Client: The target is a bacterial methyltransferase small domain-containing protein.

Target sequence: MYQKVKETELYLPEISYEVTESRLRDYDIKVLQPRHGYRFSIDSILLADFARIRKFDRILDIGTGCGIIAMVLAKKYSSVKIAALEKQKDLARIAGKNILLNHMDQRITLYEWDLNRISEIFPAGSFDHIVINPPYRSPVSGRLCRNSQEALARHEILTDLDQILSATRHVLHPGGRVSLIYSADRAAKLLAGMRELNLEPKRLRMIHPDLNIPAKLILVEGCKDAGEELRVLPPLFLKSQ

Starting minibinder: MKYVIRIKFKNGKYIVYIFLEENKPEVEKSPGANTLMFRLDEEEARKLFKKYNISLEEIERIVEKGEVFDTVVEVEE

Folding the sequences together gives this model.
Amino acid sequence: MYQKVKETELYLPEISYEVTESRLRDYDIKVLQPRHGYRFSIDSILLADFARIRKFDRILDIGTGCGIIAMVLAKKYSSVKIAALEKQKDLARIAGKNILLNHMDQRITLYEWDLNRISEIFPAGSFDHIVINPPYRSPVSGRLCRNSQEALARHEILTDLDQILSATRHVLHPGGRVSLIYSADRAAKLLAGMRELNLEPKRLRMIHPDLNIPAKLILVEGCKDAGEELRVLPPLFLKSQ
Amino acid sequence: MKYVIRIKFKNGKYIVYIFLEENKPEVEKSPGANTLMFRLDEEEARKLFKKYNISLEEIERIVEKGEVFDTVVEVEE
């Protein structure tokens, strides 16, 4: 079925959040994001810089949020194809606006879709590189909520990691790579989960707020069905030395 | 610029695709650039149907027969 119309603006689904516009000056990217709630952080930039992208890589950005990682990668690499996946309605719609605002609709494909149903839209082995900035902070906002709500939030976060890694293995090409940023205090769970799914960790970088402060974040690259050998890279310190 | 707004109904939900007309119809089946894919609830879909004057007969074919409906939108720059 088919029709033609003329309009002053392209249709996009409505966003229920109040949004703000800012700029990633290093990349000349305009960024819409919710005024409150999910806002991008340096984590997305750190992951995009860590990922070793090859020419003509087919890239999946799992949990793209407002599309930041996908847009940074599109600016850095002229020859790559980027799929961006986001389950949350308003975040995916903000990401769609960002892609259009930055004229990246010929470079980035956006899917408002549930990761747990990823096989319905992507064949196995569809991607050469997967980038993931998963949720790793507690969503608990109740200040008087005790250990039971924290335990449920921690359980939900750990379950999400297993689902993310399983989906990653399914859609990643053999010998393909996955790059993740995650909480350093859960590094053992991440590395074990990756190895259990034959996403062999190959490169790792710890990120510290400062020289004498324990790592807060871990960057890791895995390779599907690769053999052992992990290279622990020099740590990154966010505060200038 | 000419965009396509493509509407499909699957598993009790409406899926809308937005892409440049110059891109191929198989956009929904392959990873790659050129498409924005969103899910609409019934209220949102109803607003979209009203916006583009999609008839009850056309809506029935989308929902009952799984037919794809395309609206070509020419947008001023």
């Amino acid at each position: 079925m088919y029709q033609k119309v003329k309009e002053t603006e392209l249709y996009l689904p409505e966003i229920s959040y109040e949004v703000t516009e800012s700029r990633l000056r290093d990349y000349d990217i305009k960024v819409l994001q919710p005024r409150h709630g999910y806002r991008f952080s340096i984590d997305s930039i750190l992951l995009a810089d860590f990922a070793r992208i090859r020419k003509f890589d087919r890239i999946l950005d799992i949990g793209t949020g407002c599309g930041i990682i996908a847009m940074v990668l599109a600016k850095k690499y002229s020859s790559v194809k980027i799929a961006a996946l986001e389950k949350q309605k308003d975040l995916a719609r903000i990401a769609g606006k960002n892609i259009l605002l930055n004229h990246m609709d010929q470079r980035i494909t956006l899917y408002e879709w549930d990761l747990n149903r990823i096989s319905e839209i992507f064949p196995a082995g569809s991607f050469d590189h997967i980038v993931i900035n998963p949720p790793y902070r507690s969503p608990v906002s109740g200040r008087l909520c005790r250990n039971s709500q924290e335990a449920l939030a921690r359980h939900e976060i750990l379950t999400d990691l297993d689902q993310i890694l399983s989906a990653t293995r399914h859609v990643l090409h053999p010998g393909g790579r996955v790059s993740l940023i995650y909480s350093a205090d859960r590094a053992a769970k991440l590395l074990a989960g990756m190895r259990e799914l034959n996403l062999e960790p190959k490169r790792l970088r710890m990120i510290h707020p400062d020289l004498n402060i324990p790592a807060k974040l871990i960057l890791v690259e895995g390779c599907k069905d690769a053999g052992e050998e992990l290279r622990v890279l020099p740590p990154l310190f966010l505060k200038s030395q | 610029m000419k965009y396509v707004i493509r509407i499909k109904f699957k598993n009790g939900k409406y899926i809308v695709y937005i892409f440049l007309e110059e891109n191929k119809p198989e956009v929904e089946k392959s990873p790659g650039a050129n498409t924005l894919m969103f899910r609409l609830d019934e209220e949102e879909a109803r607003k979209l149907f009203k916006k583009y004057n999609i008839s009850l007969e056309e809506i029935e074919r989308i929902v009952e027969k799984g037919e794809v409906f395309d609206t070509v939108v020419e947008v001023e720059e």

Consultant: All structures and outcomes here are computed predictions, with nothing measured in a lab.

Client: The first trial swaps binder methionine 37 to arginine. Met37 lies in a strand, pairs its backbone with target Leu110 and Glu112, and packs against Tyr111 and Trp113. Does the binder attach better afterward?

Consultant: No, it is predicted to attach far less well. Arg37 keeps those contacts, though binder Thr71 loses target Gln3 and Val5. The contacts explain little, but a charge may be costly beside these aromatic rings. The starting design remains the incumbent.

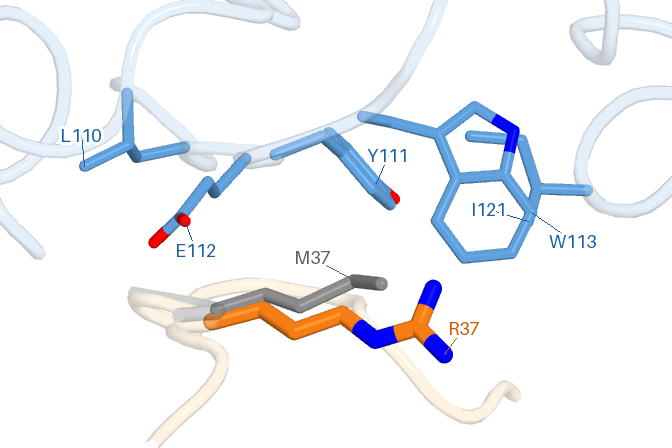
Methionine 37 to arginine near target Tyr111 and Trp113, with the old side chain gray, the new one orange and target residues blue. In every panel, a dashed line is a polar contact in that particular model; the description keeps to bonds found in a majority of the models.

Client: Does swapping that same methionine 37 to glutamate improve recognition?

Consultant: No, predicted recognition worsens sharply. Glu37 keeps the backbone bond to target Leu110 but loses Glu112 and both rings. With either charge faring badly, the site probably wants a nonpolar side chain.

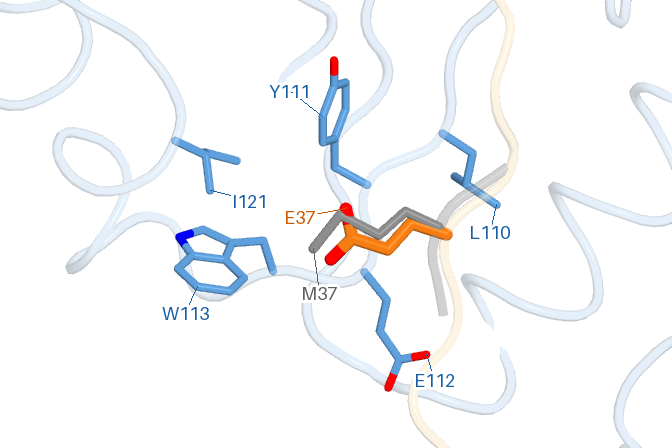
Methionine 37 to glutamate, with target Leu110, Tyr111, Glu112 and Trp113.

Client: Binder Leu20, in another strand, rests against target Gln106. How is binding affected by leucine 20 to arginine?

Consultant: Positively, by prediction, so this becomes the incumbent. Arg20 finds no stable partner, but the binder repositions. Its Ile5, Ile7 and Phe9 now meet target Pro13, Leu10 and Gln106 respectively, while some earlier packing on Leu10 and Tyr11 disappears. Arginine may suit an exposed position better, though its contacts don't explain the gain.

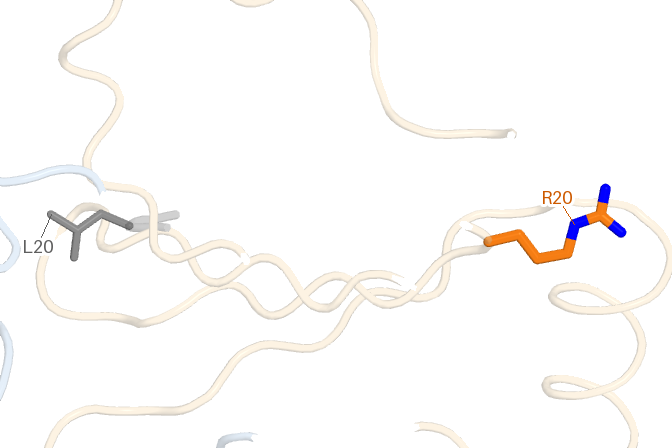
Leucine 20 to arginine, with the old binder laid onto the new pose and no target residue close enough to draw.

Client: Binder Lys51 sits in a helix against target Tyr11. If I drop lysine 51 to arginine from the panel, do I miss a better binder?

Consultant: No, it is predicted to bind about the same. Arg51 also lies against Tyr11, and either long, positive side chain can presumably cover the ring. Lysine stays.

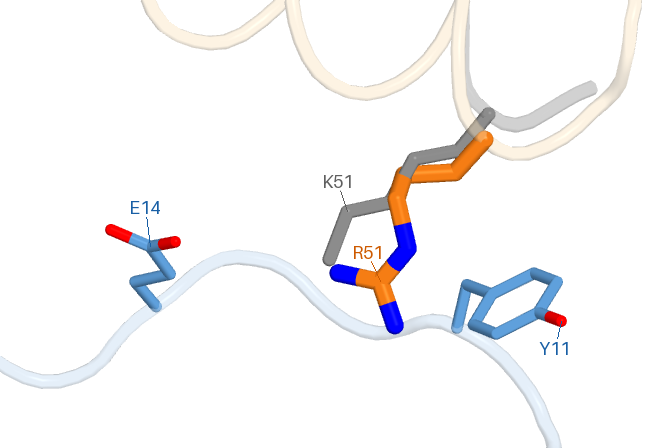
Lysine 51 to arginine, with target Tyr11 and Glu14.

Client: Binder strand residue Phe38 nestles among target Pro13, Ala92, Arg93, Gly96 and Leu110. Should I worry that phenylalanine 38 to tryptophan might wreck binding?

Consultant: Yes, binding is predicted to worsen greatly. Trp38 hydrogen-bonds to the backbone of target Ala92 but loses Pro13 and Gly96, and the pose moves. The double ring is probably too large to seat the same way.

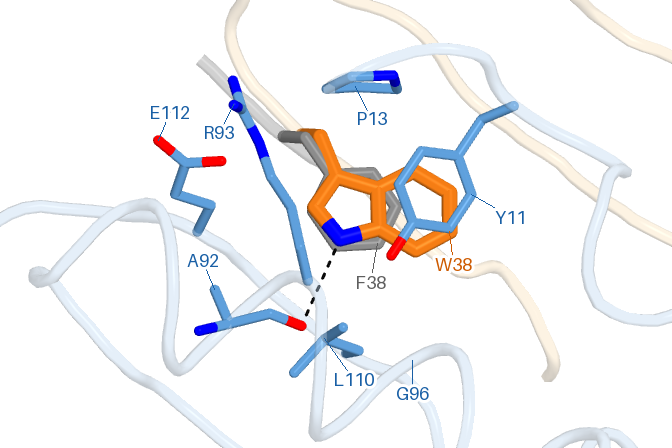
Phenylalanine 38 to tryptophan, with target Pro13, Ala92, Arg93, Gly96 and Leu110.

Client: What is the verdict on phenylalanine 38 to isoleucine, in that same pocket?

Consultant: Strongly detrimental, as modelled. Ile38 gives up the pocket contacts and only grazes target Glu112, and again the pose moves. Being hydrophobic seems insufficient: the site appears to need the reach and flat shape of a phenyl ring. Phe38 stays.

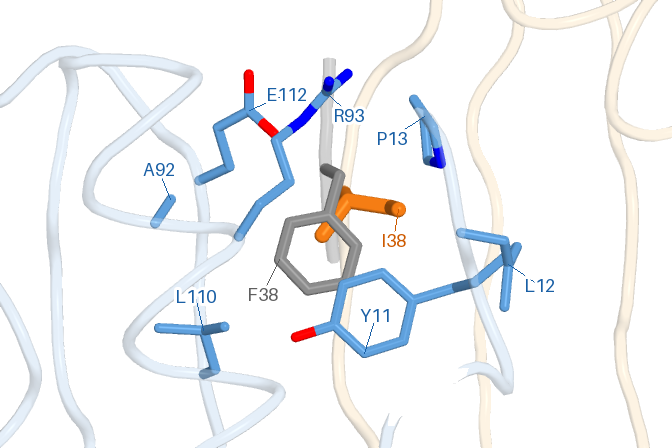
Phenylalanine 38 to isoleucine, with target Pro13, Arg93, Leu110 and Glu112.

Client: Binder Met37 still pairs with the target strand and leans on Tyr111 and Trp113. Does methionine 37 to leucine make the binder attach better?

Consultant: No, predicted attachment is about as before. Leu37 preserves the backbone pairing and the packing on both rings. That supports a preference for nonpolar character over methionine in particular. The incumbent is unchanged.

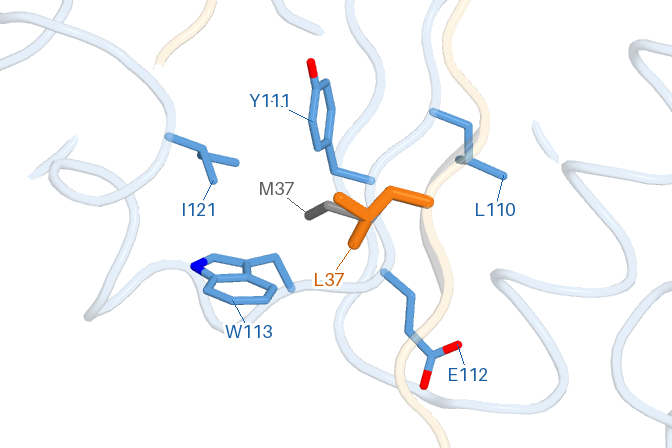
Methionine 37 to leucine, with target Leu110, Tyr111, Glu112 and Trp113.

Client: Binder loop residue Val27 touches target Phe122 and Pro123. Does valine 27 to leucine improve recognition?

Consultant: No, computed recognition is essentially unaffected. Leu27 keeps target Phe122 and trades Pro123 for Glu120 and Ile121. One patch of packing seems to be worth about as much as the other, and valine stays.

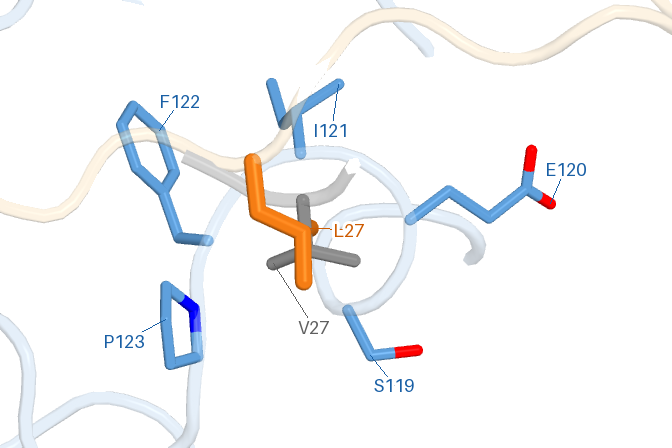
Valine 27 to leucine, with target Glu120, Ile121, Phe122 and Pro123.

Client: Glu74, in the binder's last strand, has no lasting target contact in the incumbent. How does glutamate 74 to glutamine affect binding?

Consultant: It doesn't, really, in the prediction. Gln74 touches target Glu7, while binder Leu36 loses its packing on target Leu110. The charge at 74 appears to matter little in this pose, and the swap is left out.

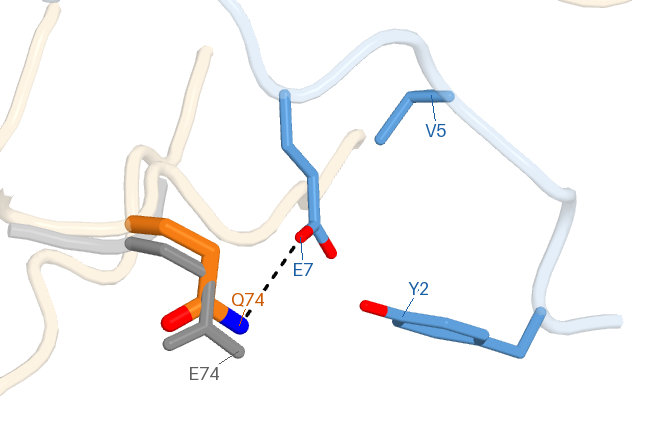
Glutamate 74 to glutamine, with target Tyr2, Val5 and Glu7.

Client: Binder helix residue Tyr52 packs against target Tyr11 and hydrogen-bonds to its backbone. Would skipping tyrosine 52 to tryptophan mean missing a better binder?

Consultant: No, drop it, since predicted binding declines. Trp52 retains the packing but loses the hydrogen bond. The missing hydroxyl or the added bulk could be responsible, although contacts elsewhere also rearrange.

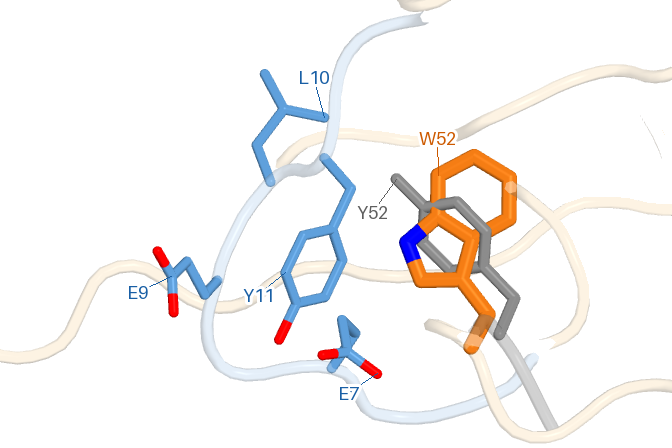
Tyrosine 52 to tryptophan, with target Glu7, Glu9, Leu10 and Tyr11.

Client: Binder strand residue Leu36 fits against target Ile99, Leu100 and Leu110. Should I be worried about leucine 36 to phenylalanine?

Consultant: Yes, binding is expected to weaken. Phe36 keeps those partners and adds target Gly96 and Asp105, but binder Tyr14 loses its hydrogen bond to Asp105 and binder Phe9 leaves Gln106. The ring may crowd a hollow that leucine already fills. Leucine stays.

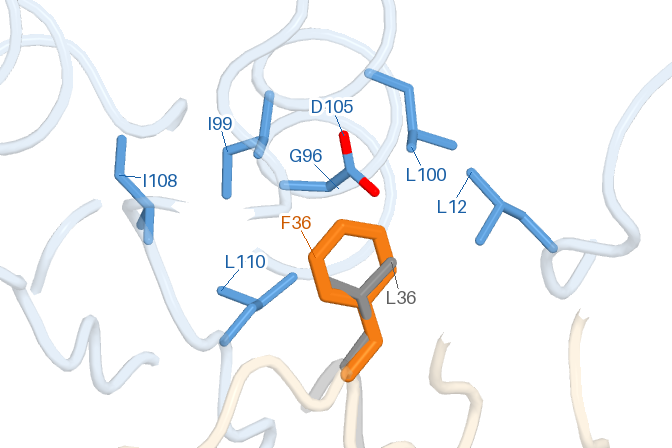
Leucine 36 to phenylalanine, with target Gly96, Ile99, Leu100, Asp105 and Leu110.

Client: Binder loop residue Glu28 hydrogen-bonds to target Tyr111, pairs its backbone with Ile121 and touches Phe122. Your verdict on glutamate 28 to aspartate?

Consultant: Neutral, by prediction. The shorter Asp28 holds on to target Tyr111 alone, which suggests the other contacts contribute little. The incumbent stands.

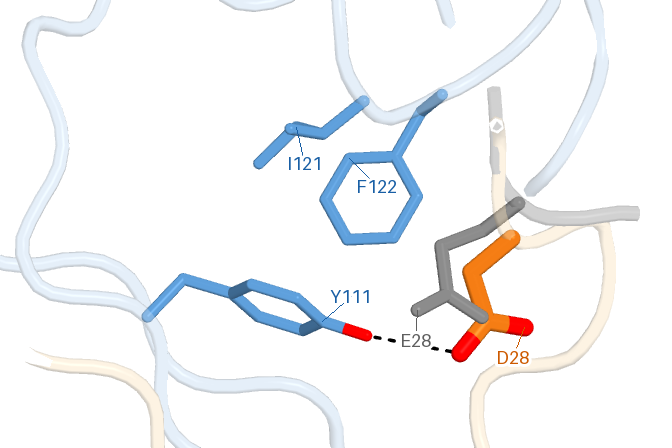
Glutamate 28 to aspartate, with target Tyr111, Ile121 and Phe122.

Client: Binder strand residue Thr35 pairs its backbone with target Leu110 and touches Tyr111. Does the binder attach better after threonine 35 to phenylalanine?

Consultant: Yes, it is predicted to attach better, and this is the new incumbent, with Arg20 retained. Phe35 keeps the pairing and covers target Thr109 as well as Tyr111. The pose shifts too, returning binder Tyr3 and Ile18 to target Leu10, and binder Ile5 to Tyr11. The broader ring probably covers the target strand better, though the repositioning may contribute.

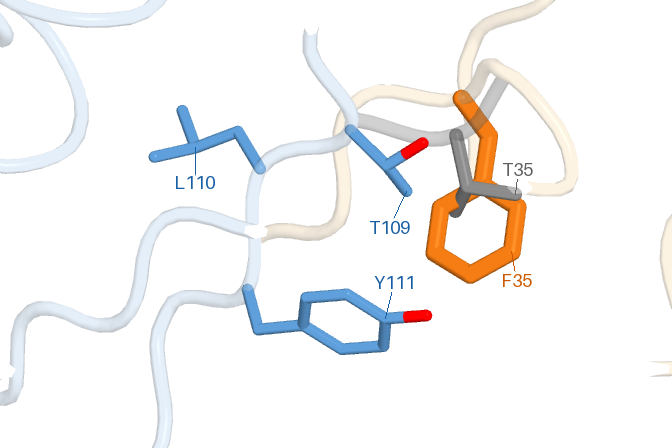
Threonine 35 to phenylalanine, with target Thr109, Leu110 and Tyr111.

Client: Next door, binder loop residue Asn34 rests against target Gln106. Does asparagine 34 to glycine improve recognition?

Consultant: Yes, predicted recognition improves, and the swap joins Arg20 and Phe35 in the incumbent. Gly34 gives up target Gln106 and makes a backbone hydrogen bond to Thr109. Glycine allows backbone angles that other residues find difficult, which may help the loop settle against the target strand.

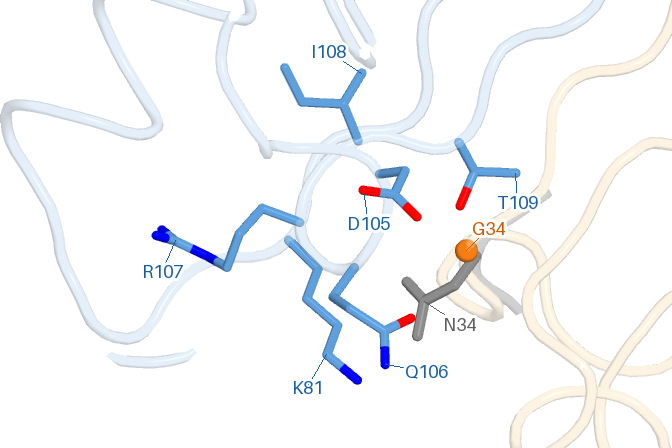
Asparagine 34 to glycine, with target Gln106 and Thr109.

Client: Binder loop residue Asp41 forms a salt bridge with target Lys89. How is binding affected by aspartate 41 to glutamate?

Consultant: Hardly at all, as computed. Glu41 only brushes Lys89, while binder Leu40 picks up target Pro13. The bridge may be worth little, or the new packing may compensate. Aspartate stays.

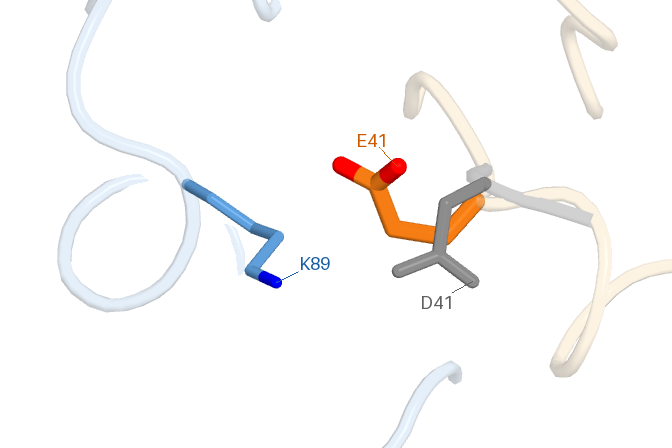
Aspartate 41 to glutamate, with target Lys89.

Client: Binder helix residue Glu44 makes salt bridges to target Lys89 and Arg93. Would leaving out glutamate 44 to glutamine cost me a better binder?

Consultant: No, it is predicted to bind about the same. Gln44 replaces the bridges with a hydrogen bond to target Arg93. A neutral polar partner seems adequate here, perhaps because water weakens surface charge pairs. The incumbent keeps glutamate.

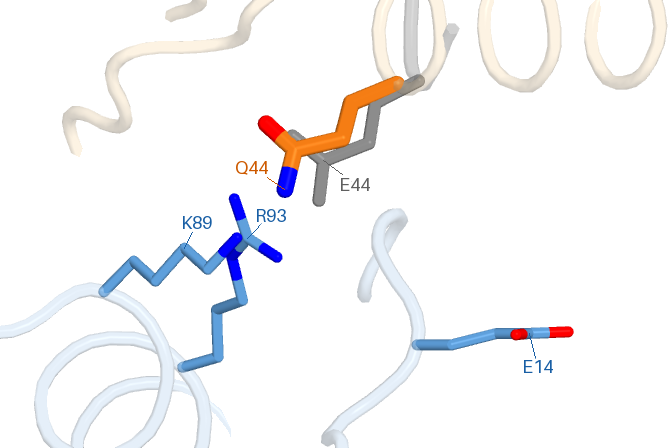
Glutamate 44 to glutamine, with target Glu14, Lys89 and Arg93.

Client: Arg61, in another binder helix, lies against target Met1. Might arginine 61 to valine wreck binding?

Consultant: Yes, predicted binding is far worse. No reliable pose emerges, so there are no new contacts to interpret. Valine is short and a poor helix former, so it might lose the reach to Met1 or unsettle the helix, but that is conjecture. Arginine stays.

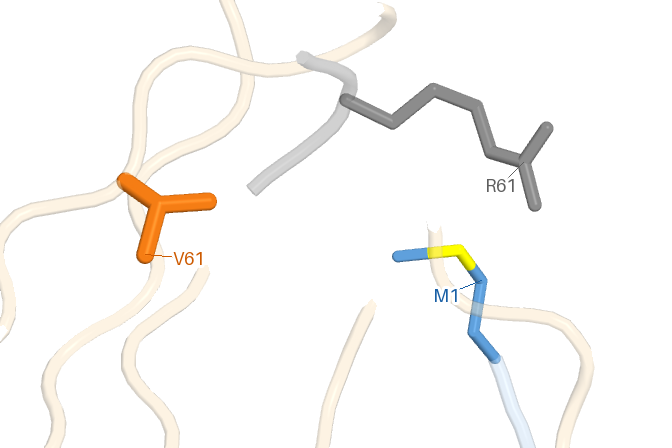
Arginine 61 to valine near target Met1, with the variant laid onto the earlier design's pose.

Client: Which design comes out best overall?

Consultant: The one combining leucine 20 to arginine, threonine 35 to phenylalanine and asparagine 34 to glycine. It is predicted to bind far better than the start, with a confidently modelled interface in which Arg20 now forms a salt bridge with target Asp105.

Final sequence: MKYVIRIKFKNGKYIVYIFREENKPEVEKSPGAGFLMFRLDEEEARKLFKKYNISLEEIERIVEKGEVFDTVVEVEE

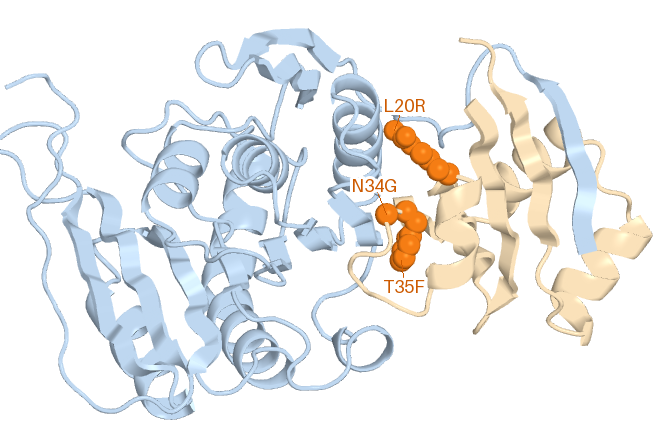
The final complex, with the target pale blue, the binder pale orange and the side chains that differ from the start as orange spheres.

Client: What does this target want from a binder?

Consultant: The predictions favor backbone pairing along two target stretches: binder residues 35 to 39 along target Thr109 to Trp113, and binder residues 68 to 76 along target Met1 to Glu7.

Around the former, they favor glycine at binder position 34, a phenyl ring at 35 over target Thr109 and Tyr111, and leucine at 36 against target Ile99, Leu100 and Leu110. Position 37 does best with a nonpolar chain, methionine or leucine, against target Tyr111 and Trp113, and 38 with phenylalanine between target Pro13, Arg93 and Leu110. Elsewhere on the binder, they favor arginine at 20, tyrosine at 52 by target Tyr11, and arginine at 61 by target Met1. Conservative swaps at 27, 28, 41, 44, 51 and 74 make little predicted difference.

They weigh against either charge at 37, larger rings at 36, 38 or 52, isoleucine at 38 and valine at 61.